# Antibody variants against a bacterial DUF3606 domain-containing protein

The target was a bacterial DUF3606 domain-containing protein: MGSETETTTKVNKYKVERVEKTEAPDGMPEGNWHRYVIGQGSSRIEGLKTGTLKAVTQHAQTVAEDLNSRAGKGNSAYAARKRK

Starting antibody Fv, with each chain numbered sequentially: VH: EVQLLESGGGLVQPGGSLRLSCAASGFYVEFHTISWVRQAPGKGLEWVSSIFANTNLDYYADSVKGRFTISRDNSKNTLYLQMNSLRAEDTAVYYCARGGYKGSSSGSSERVWGQGTTVTVSS VL: QAVLTQPASLSASPGASASLTCTLRSGSSVSIYERYWYQQKPGSPPQYLLRYNSDSDKQQGSGVPSRFSGSKDASANAGILLISGLQSEDEADYYCMIYHKGGEVFGGGTKLTVL

The two are predicted to dock like this:
């Protein structure tokens, strides 16, 4: 309910939750594909990347950091208007 | 809540250039395949270009290869279509459209369309 | 070279059913039965209706009434959009699409008239 003027509940940061081997997506070349899942509270984002498990995990961590940076600067894709 | 907003259309002479923009909200553009699809007046839908989720891989219809370039700016959550060497047959409403393939990253086949921006190529 | 063929027009009465076909023609060494379906009303962008590959591999668009459904005729290499209980608001253009070799192939569209 505190959408307009008050202290909001602190929003959970984006975190890498898992990275697992997967098959190439439709329309993509064969490769060492991994799916990574980045969570924020009850929300989940899935990404795909080729590389070793270690390399993809590092990539996913960089993505989570970037998403947190965008959220902190008000550049989140989910930013709501403040009119409420 | 998911929205796509195209802009940058207008009137241009043959041989000219335009850059279309597709500003996205409600999702992060890098995790979705996003396409440009056009519709000439009174005609059907024609795929133009796509940039694939999680990569910089891009694909183009034969009719636009070498003239059009799709790109993505993740920090602005925006896609672009650079259109060069424009021809009369490029006259159309240009839509950007998110996803619409069965894929592991989004889990949804639902395609979300923008409202379109009109490009007119005329002497 | 993949081409999707749809009949240019189709008419049906209110309350009846319409079957809109979408046939993949020649050049494919692999049959593709999956179809994505879109509805477009005059002056508006297309809207996603559904995807159908099989009864166990399909998806209805959000808010799309259950009277819209997909099927296929594998012997004809055709996808089918079935609209039952036709209503006047179903009068629209209907496009099918497939993903093919990194790109999208649209059918020419069917104009559905509800008389």
């Amino acid at each position: 309910m505190g959408s307009e003027t008050e202290t909001t509940t602190k929003v959970n940061k984006y975190k890498v939750e898992r990275v697992e081997k997967t098959e190439a997506p439709d329309g993509m070349p064969e490769g060492n594909w991994h799916r990574y899942v980045i969570g924020q509270g009850s929300s989940r984002i899935e990404g795909l990347k080729t590389g070793t498990l270690k390399a993809v995990t590092q990539h996913a961590q960089t993505v989570a950091e970037d998403l947190n940076s965008r959220a902190g600067k008000g550049n989140s894709a989910y930013a709501a208007r403040k009119r409420k | 809540e998911v929205q796509l907003l195209e802009s940058g259309g207008g009137l241009v002479q043959p041989g000219g250039s335009l850059r279309l923009s597709c500003a996205a909200s409600g999702f992060y553009v890098e995790f979705h395949t996003i396409s440009w699809v056009r519709q000439a007046p009174g005609k059907g839908l024609e795929w133009v270009s796509s940039i694939f989720a999680n990569t910089n891989l891009d694909y183009y219809a034969d009719s636009v290869k070498g003239r059009f370039t799709i790109s993505r700016d993740n920090s602005k959550n925006t896609l672009y279509l650079q259109m060069n060497s424009l021809r009369a047959e490029d006259t159309a409403v240009y839509y950007c459209a998110r996803g619409g393939y069965k894929g592991s990253s989004s889990g949804s086949s639902e395609r979300v369309w923008g409202q379109g921006t009109t490009v007119t190529v005329s002497s | 070279q993949a081409v999707l063929t749809q009949p240019a027009s189709l008419s049906a009465s209110p309350g009846a059913s319409a079957s809109l076909t979408c046939t993949l023609r020649s050049g494919s060494s692999v049959s593709i039965y999956e179809r994505y379906w879109y509805q477009q009303k005059p002056g508006s962008p297309p809207q996603y209706l559904l995807r159908y590959n099989s009864d166990s591999d399909k998806q209805q668009g959000s808010g799309v009434p259950s009277r819209f459904s997909g099927s296929k005729d594998a012997s004809a290499n055709a996808g089918i959009l079935l609209i039952s209980g036709l209503q006047s608001e179903d009068e629209a253009d209907y496009y099918c699409m497939i993903y093919h070799k990194g790109g999208e192939v649209f059918g020419g569209g069917t104009k559905l008239t509800v008389l």

All structures and outcomes were computed predictions, and none was checked by experiment.

## 1. Heavy-chain F31Y and G100P

The variant carrying heavy-chain F31Y and G100P was predicted to bind far worse than the starting design. Heavy-chain F31 had rested against target Y36, I45, G47 and V63, while G100 had no stable contact. The variant could not be placed reliably. A hydroxyl in this largely nonpolar site, or a proline constraining CDR-H3, may have been responsible.

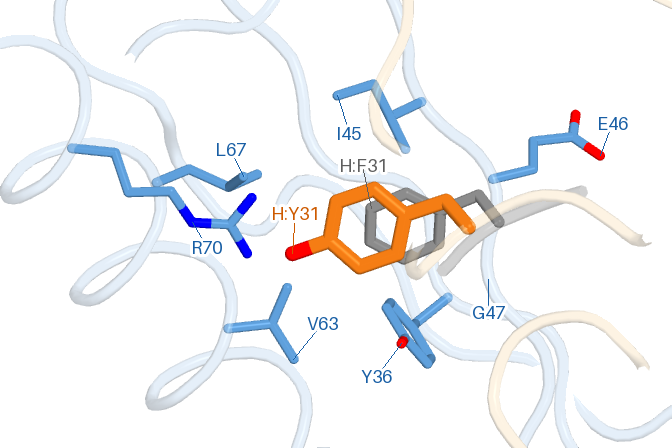
Heavy-chain F31Y overlaid on the earlier pose, with the old side chain gray, the new one orange and target residues including Y36, I45 and V63 blue. These views use one predicted model apiece and draw its polar contacts as dashes; a bond that most other predictions lack is treated as absent in the text.

## 2. Heavy-chain Y28H, F31N and N54E

The heavy-chain Y28H, F31N and N54E variant was dropped, with much weaker predicted binding. Heavy-chain Y28 had hydrogen-bonded to target Y14 and S76 and touched I45, L67, R70, A77 and Y78, while heavy-chain N54 had bonded to the backbone of target L48. No dependable pose emerged, plausibly because two large aromatic side chains became smaller and more polar together.

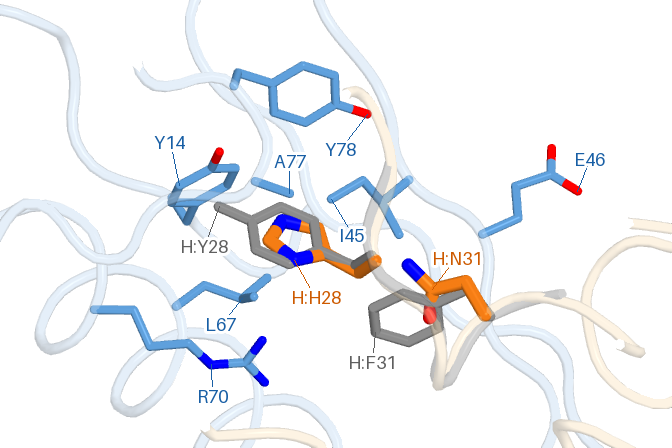
Heavy-chain Y28H and F31N overlaid on the earlier pose, near target Y14, I45, L67 and Y78.

## 3. Heavy-chain Y28N

Heavy-chain Y28N alone gave a far worse predicted binder, whose position on the target was uncertain. Asparagine can form hydrogen bonds, but it probably could not replace the ring's broad contact with target I45, L67 and Y78.

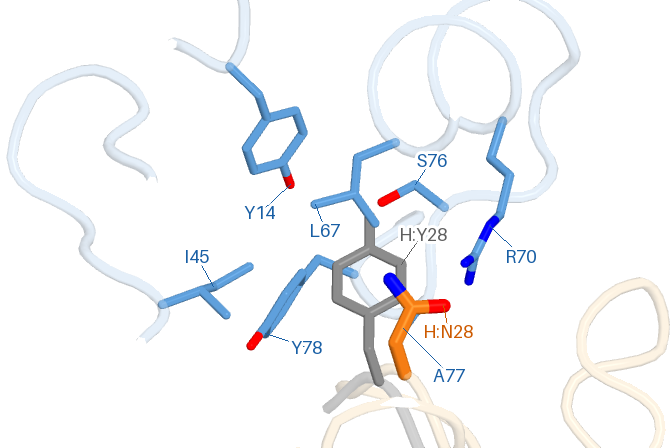
Heavy-chain Y28N overlaid on the earlier pose, near target I45, L67 and Y78.

## 4. Heavy-chain G26E and N54Y

Introducing heavy-chain G26E and N54Y lowered predicted binding. Heavy-chain G26 had shared a backbone hydrogen bond with target A77, and heavy-chain N54 had lain against target G47 and L48. Either larger side chain might have disturbed these close approaches, although the new contacts could not be assigned with confidence.

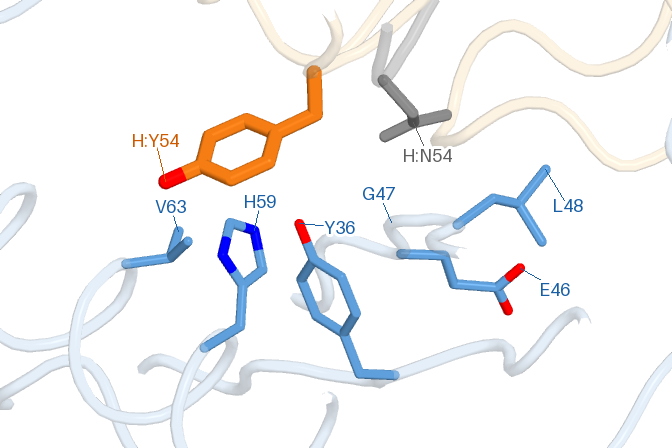
Heavy-chain N54Y with target Y36, G47, L48 and H59.

## 5. Heavy-chain S104Q

Modelling suggested that heavy-chain S104Q enhanced recognition of the target, making this the best design so far. The CDR-H3 serine had only grazed target E46, whereas glutamine reached target M28 and bonded through its own backbone to R35. These gains apparently outweighed the loss of contact between heavy-chain L57 and target M28.

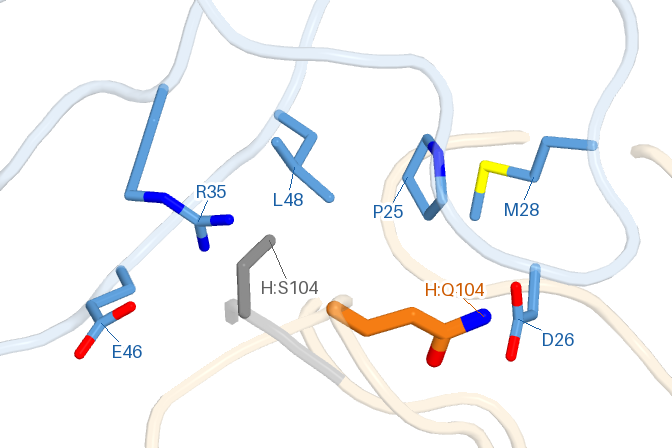
Heavy-chain S104Q with target M28, R35 and E46.

## 6. Heavy-chain G26E and F31W

With heavy-chain G26E and F31W added, predicted binding fell far below that of the best design so far. The old residues had engaged the target's A77 backbone and its Y36, I45, V63 and L67 patch, respectively. The variant lacked a trustworthy pose, perhaps because tryptophan was too bulky for that patch.

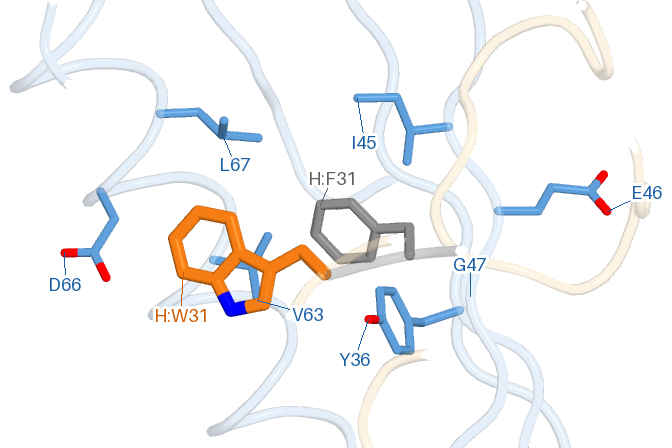
Heavy-chain F31W with target Y36, I45, V63 and L67.

## 7. Heavy-chain F31V and N54L

The heavy-chain F31V and N54L variant was set aside, as it was predicted to bind far worse. Its placement was unresolved. Valine is hydrophobic but may have been too short to span the phenylalanine's site, and leucine could not reproduce asparagine's side-chain hydrogen bond to the backbone of target L48.

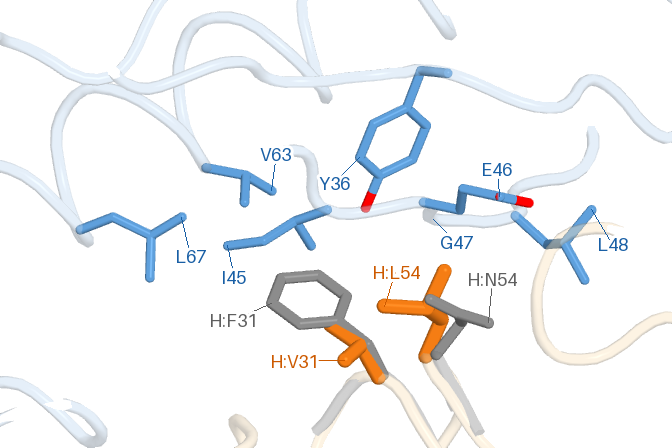
Heavy-chain F31V and N54L overlaid on the earlier pose, near target Y36, I45 and L48.

## 8. Heavy-chain T33L and Q104S, light-chain E34H

Heavy-chain T33L and Q104S with light-chain E34H gave a better predicted binder. All three were carried forward, undoing the earlier S104Q edit. Light-chain E34 had held a negative charge near target D26, and histidine instead lay against that aspartate, plausibly relieving repulsion. Neither new heavy-chain residue contacted the target consistently. The pose also shifted, bringing heavy-chain F52 against target P25, W33 and L48, and no single edit could be credited.

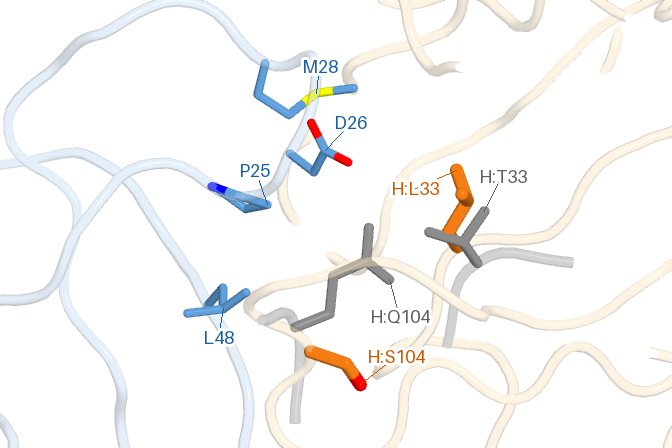
Heavy-chain Q104S and T33L with target P25, D26, M28 and L48.

## 9. Heavy-chain E30D and F31D, light-chain K101V

Introducing heavy-chain E30D and F31D with light-chain K101V sharply lowered predicted binding. Heavy-chain E30 had formed a salt bridge with target R70, while light-chain K101 had merely brushed target G27. No reliable complex was obtained. A likely cause was the carboxylate replacing heavy-chain F31 among nonpolar target residues, although this variant did not isolate it.

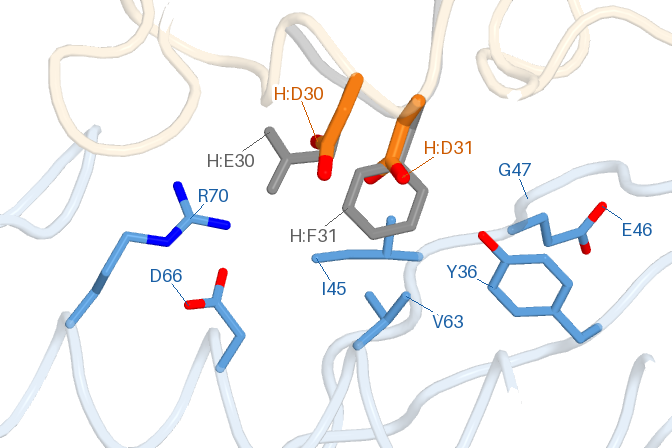
Heavy-chain E30D and F31D overlaid on the earlier pose, near target I45, V63, D66 and R70.

## 10. Heavy-chain Y28S and F52L

The model suggested that heavy-chain Y28S and F52L greatly hindered recognition. Of the tyrosine's target partners, serine retained only Y78. Leucine kept target M28 and W33 but lost P25 and L48. Both edits reduced nonpolar contact, which probably accounted for the decline.

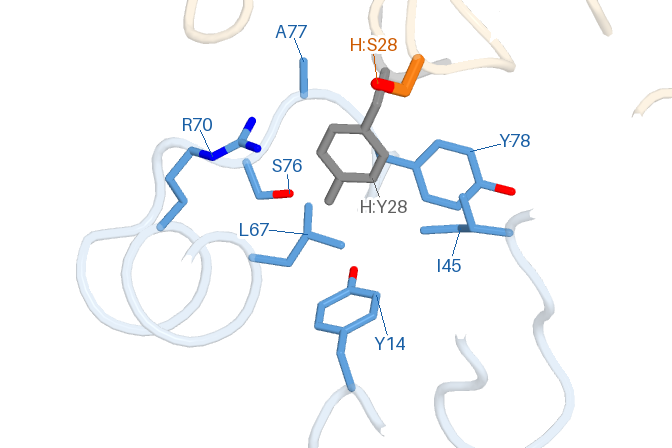
Heavy-chain Y28S with target I45, L67, S76 and Y78.

## 11. Heavy-chain Y28N and N54S

The variant carrying heavy-chain Y28N and N54S underperformed the best design so far in predicted binding. Heavy-chain N28 scarcely reached target I45, and heavy-chain F31 lost target Y36, G47 and L67. Heavy-chain position 54 exchanged contacts with target K49 and H59 for hydrogen bonds to Y36 and the L48 backbone, which seemingly could not offset the missing ring.

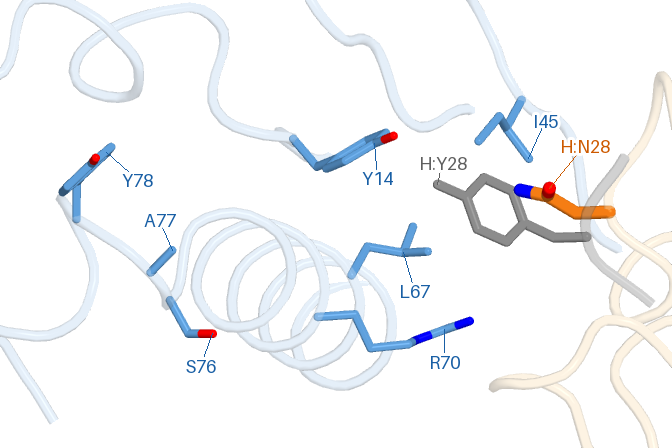
Heavy-chain Y28N with target Y14, I45, L67 and Y78.

## 12. Heavy-chain Y28F and Y101N

The heavy-chain Y28F and Y101N variant was kept, with stronger predicted binding. Phenylalanine gave up the hydrogen bonds to target Y14 and S76 but sat against I45, L67, S76 and Y78, suggesting that the ring mattered more than the hydroxyl. Heavy-chain position 101 traded contact with target P25 for contact with D26 and a hydrogen bond to its backbone. Nearby CDR-H3 backbone groups gained bonds to target R35 and E46. Either edit, or both, could have supplied the gain.

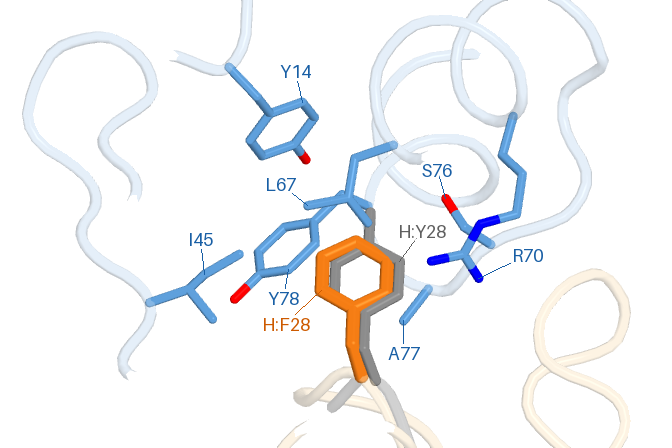
Heavy-chain Y28F with target I45, L67, S76 and Y78.

## 13. Heavy-chain F31D

Heavy-chain F31D alone made a much poorer predicted binder. Aspartate hydrogen-bonded to target Y36 but abandoned I45, V63 and L67, and the salt bridge from heavy-chain E30 to target R70 disappeared. A polar bond appeared to be a poor substitute for covering this hydrophobic surface.

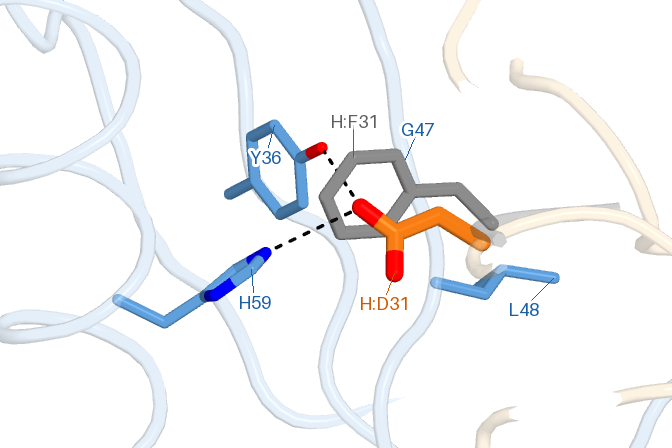
Heavy-chain F31D near target Y36, G47, L48 and H59, with the earlier binder overlaid on the new pose.

## 14. Heavy-chain F31S and S104R, light-chain H34E

Introducing heavy-chain F31S and S104R with light-chain H34E greatly reduced expected binding. In a shifted pose, serine bonded to target Y36 and the L48 backbone but lost I45, V63 and L67. Arginine found no lasting partner, and glutamate put a like charge beside target D26 again. Lost hydrophobic contact and renewed repulsion may both have contributed.

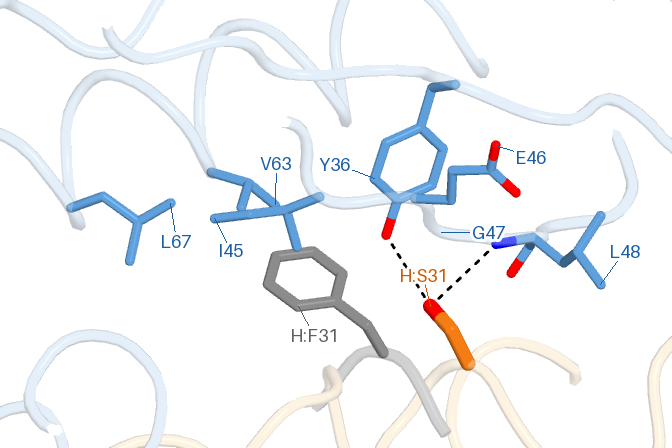
Heavy-chain F31S with target Y36, I45, G47 and L48.

## 15. Heavy-chain F31W

Modelling indicated that heavy-chain F31W alone severely hindered recognition. Tryptophan kept target I45 and V63, touched E46 and G47 and hydrogen-bonded to Y36, but lost L67. The antibody moved, separating heavy-chain E30 from target R70 and heavy-chain F52 from target L48. The larger ring apparently fitted only at the expense of other contacts.

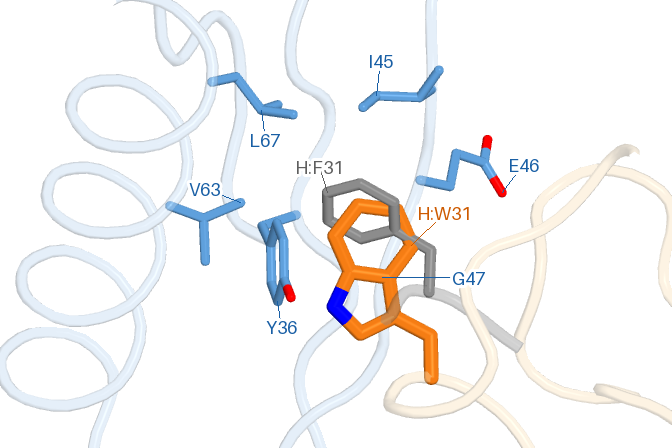
Heavy-chain F31W with target Y36, I45, V63 and L67.

## The best design and what the predictions favored

Variant 12 was the best overall and was predicted to bind far better than the starting design. It differed from the start by heavy-chain Y28F, T33L and Y101N and light-chain E34H, and its interface was modelled with confidence.

Its sequence was: VH: EVQLLESGGGLVQPGGSLRLSCAASGFFVEFHLISWVRQAPGKGLEWVSSIFANTNLDYYADSVKGRFTISRDNSKNTLYLQMNSLRAEDTAVYYCARGGNKGSSSGSSERVWGQGTTVTVSS VL: QAVLTQPASLSASPGASASLTCTLRSGSSVSIYHRYWYQQKPGSPPQYLLRYNSDSDKQQGSGVPSRFSGSKDASANAGILLISGLQSEDEADYYCMIYHKGGEVFGGGTKLTVL

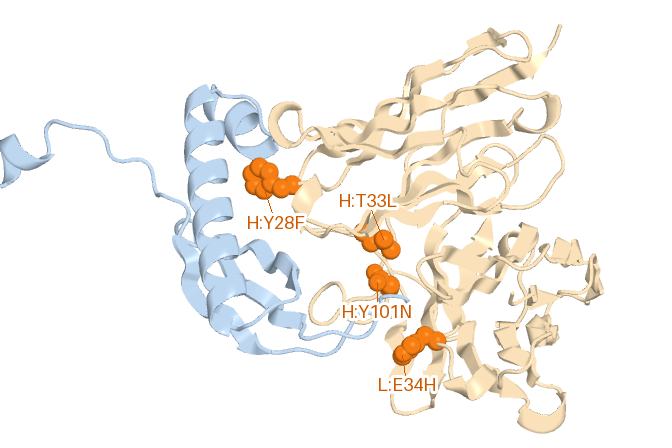
The final complex, with the target pale blue, the antibody pale orange and side chains differing from the start as orange spheres.

Above all, the predictions favored two aromatic anchors in CDR-H1. At heavy-chain position 31, phenylalanine covered target Y36, I45, V63 and L67, and every variant replacing it fared far worse, including the lone aspartate and tryptophan edits. Heavy-chain position 28 suited phenylalanine or tyrosine against target I45, L67 and Y78. In support, heavy-chain E30 paired with target R70, and heavy-chain F52 lay against target P25, M28, W33 and L48.

Around target D26, the predictions favored polar, non-acidic partners, namely heavy-chain N101 and light-chain H34, although neither was tested alone. They argued against an acid beside that aspartate, against smaller polar residues at either anchor, and against extra bulk at heavy-chain position 31, even when the replacement offered a new hydrogen bond.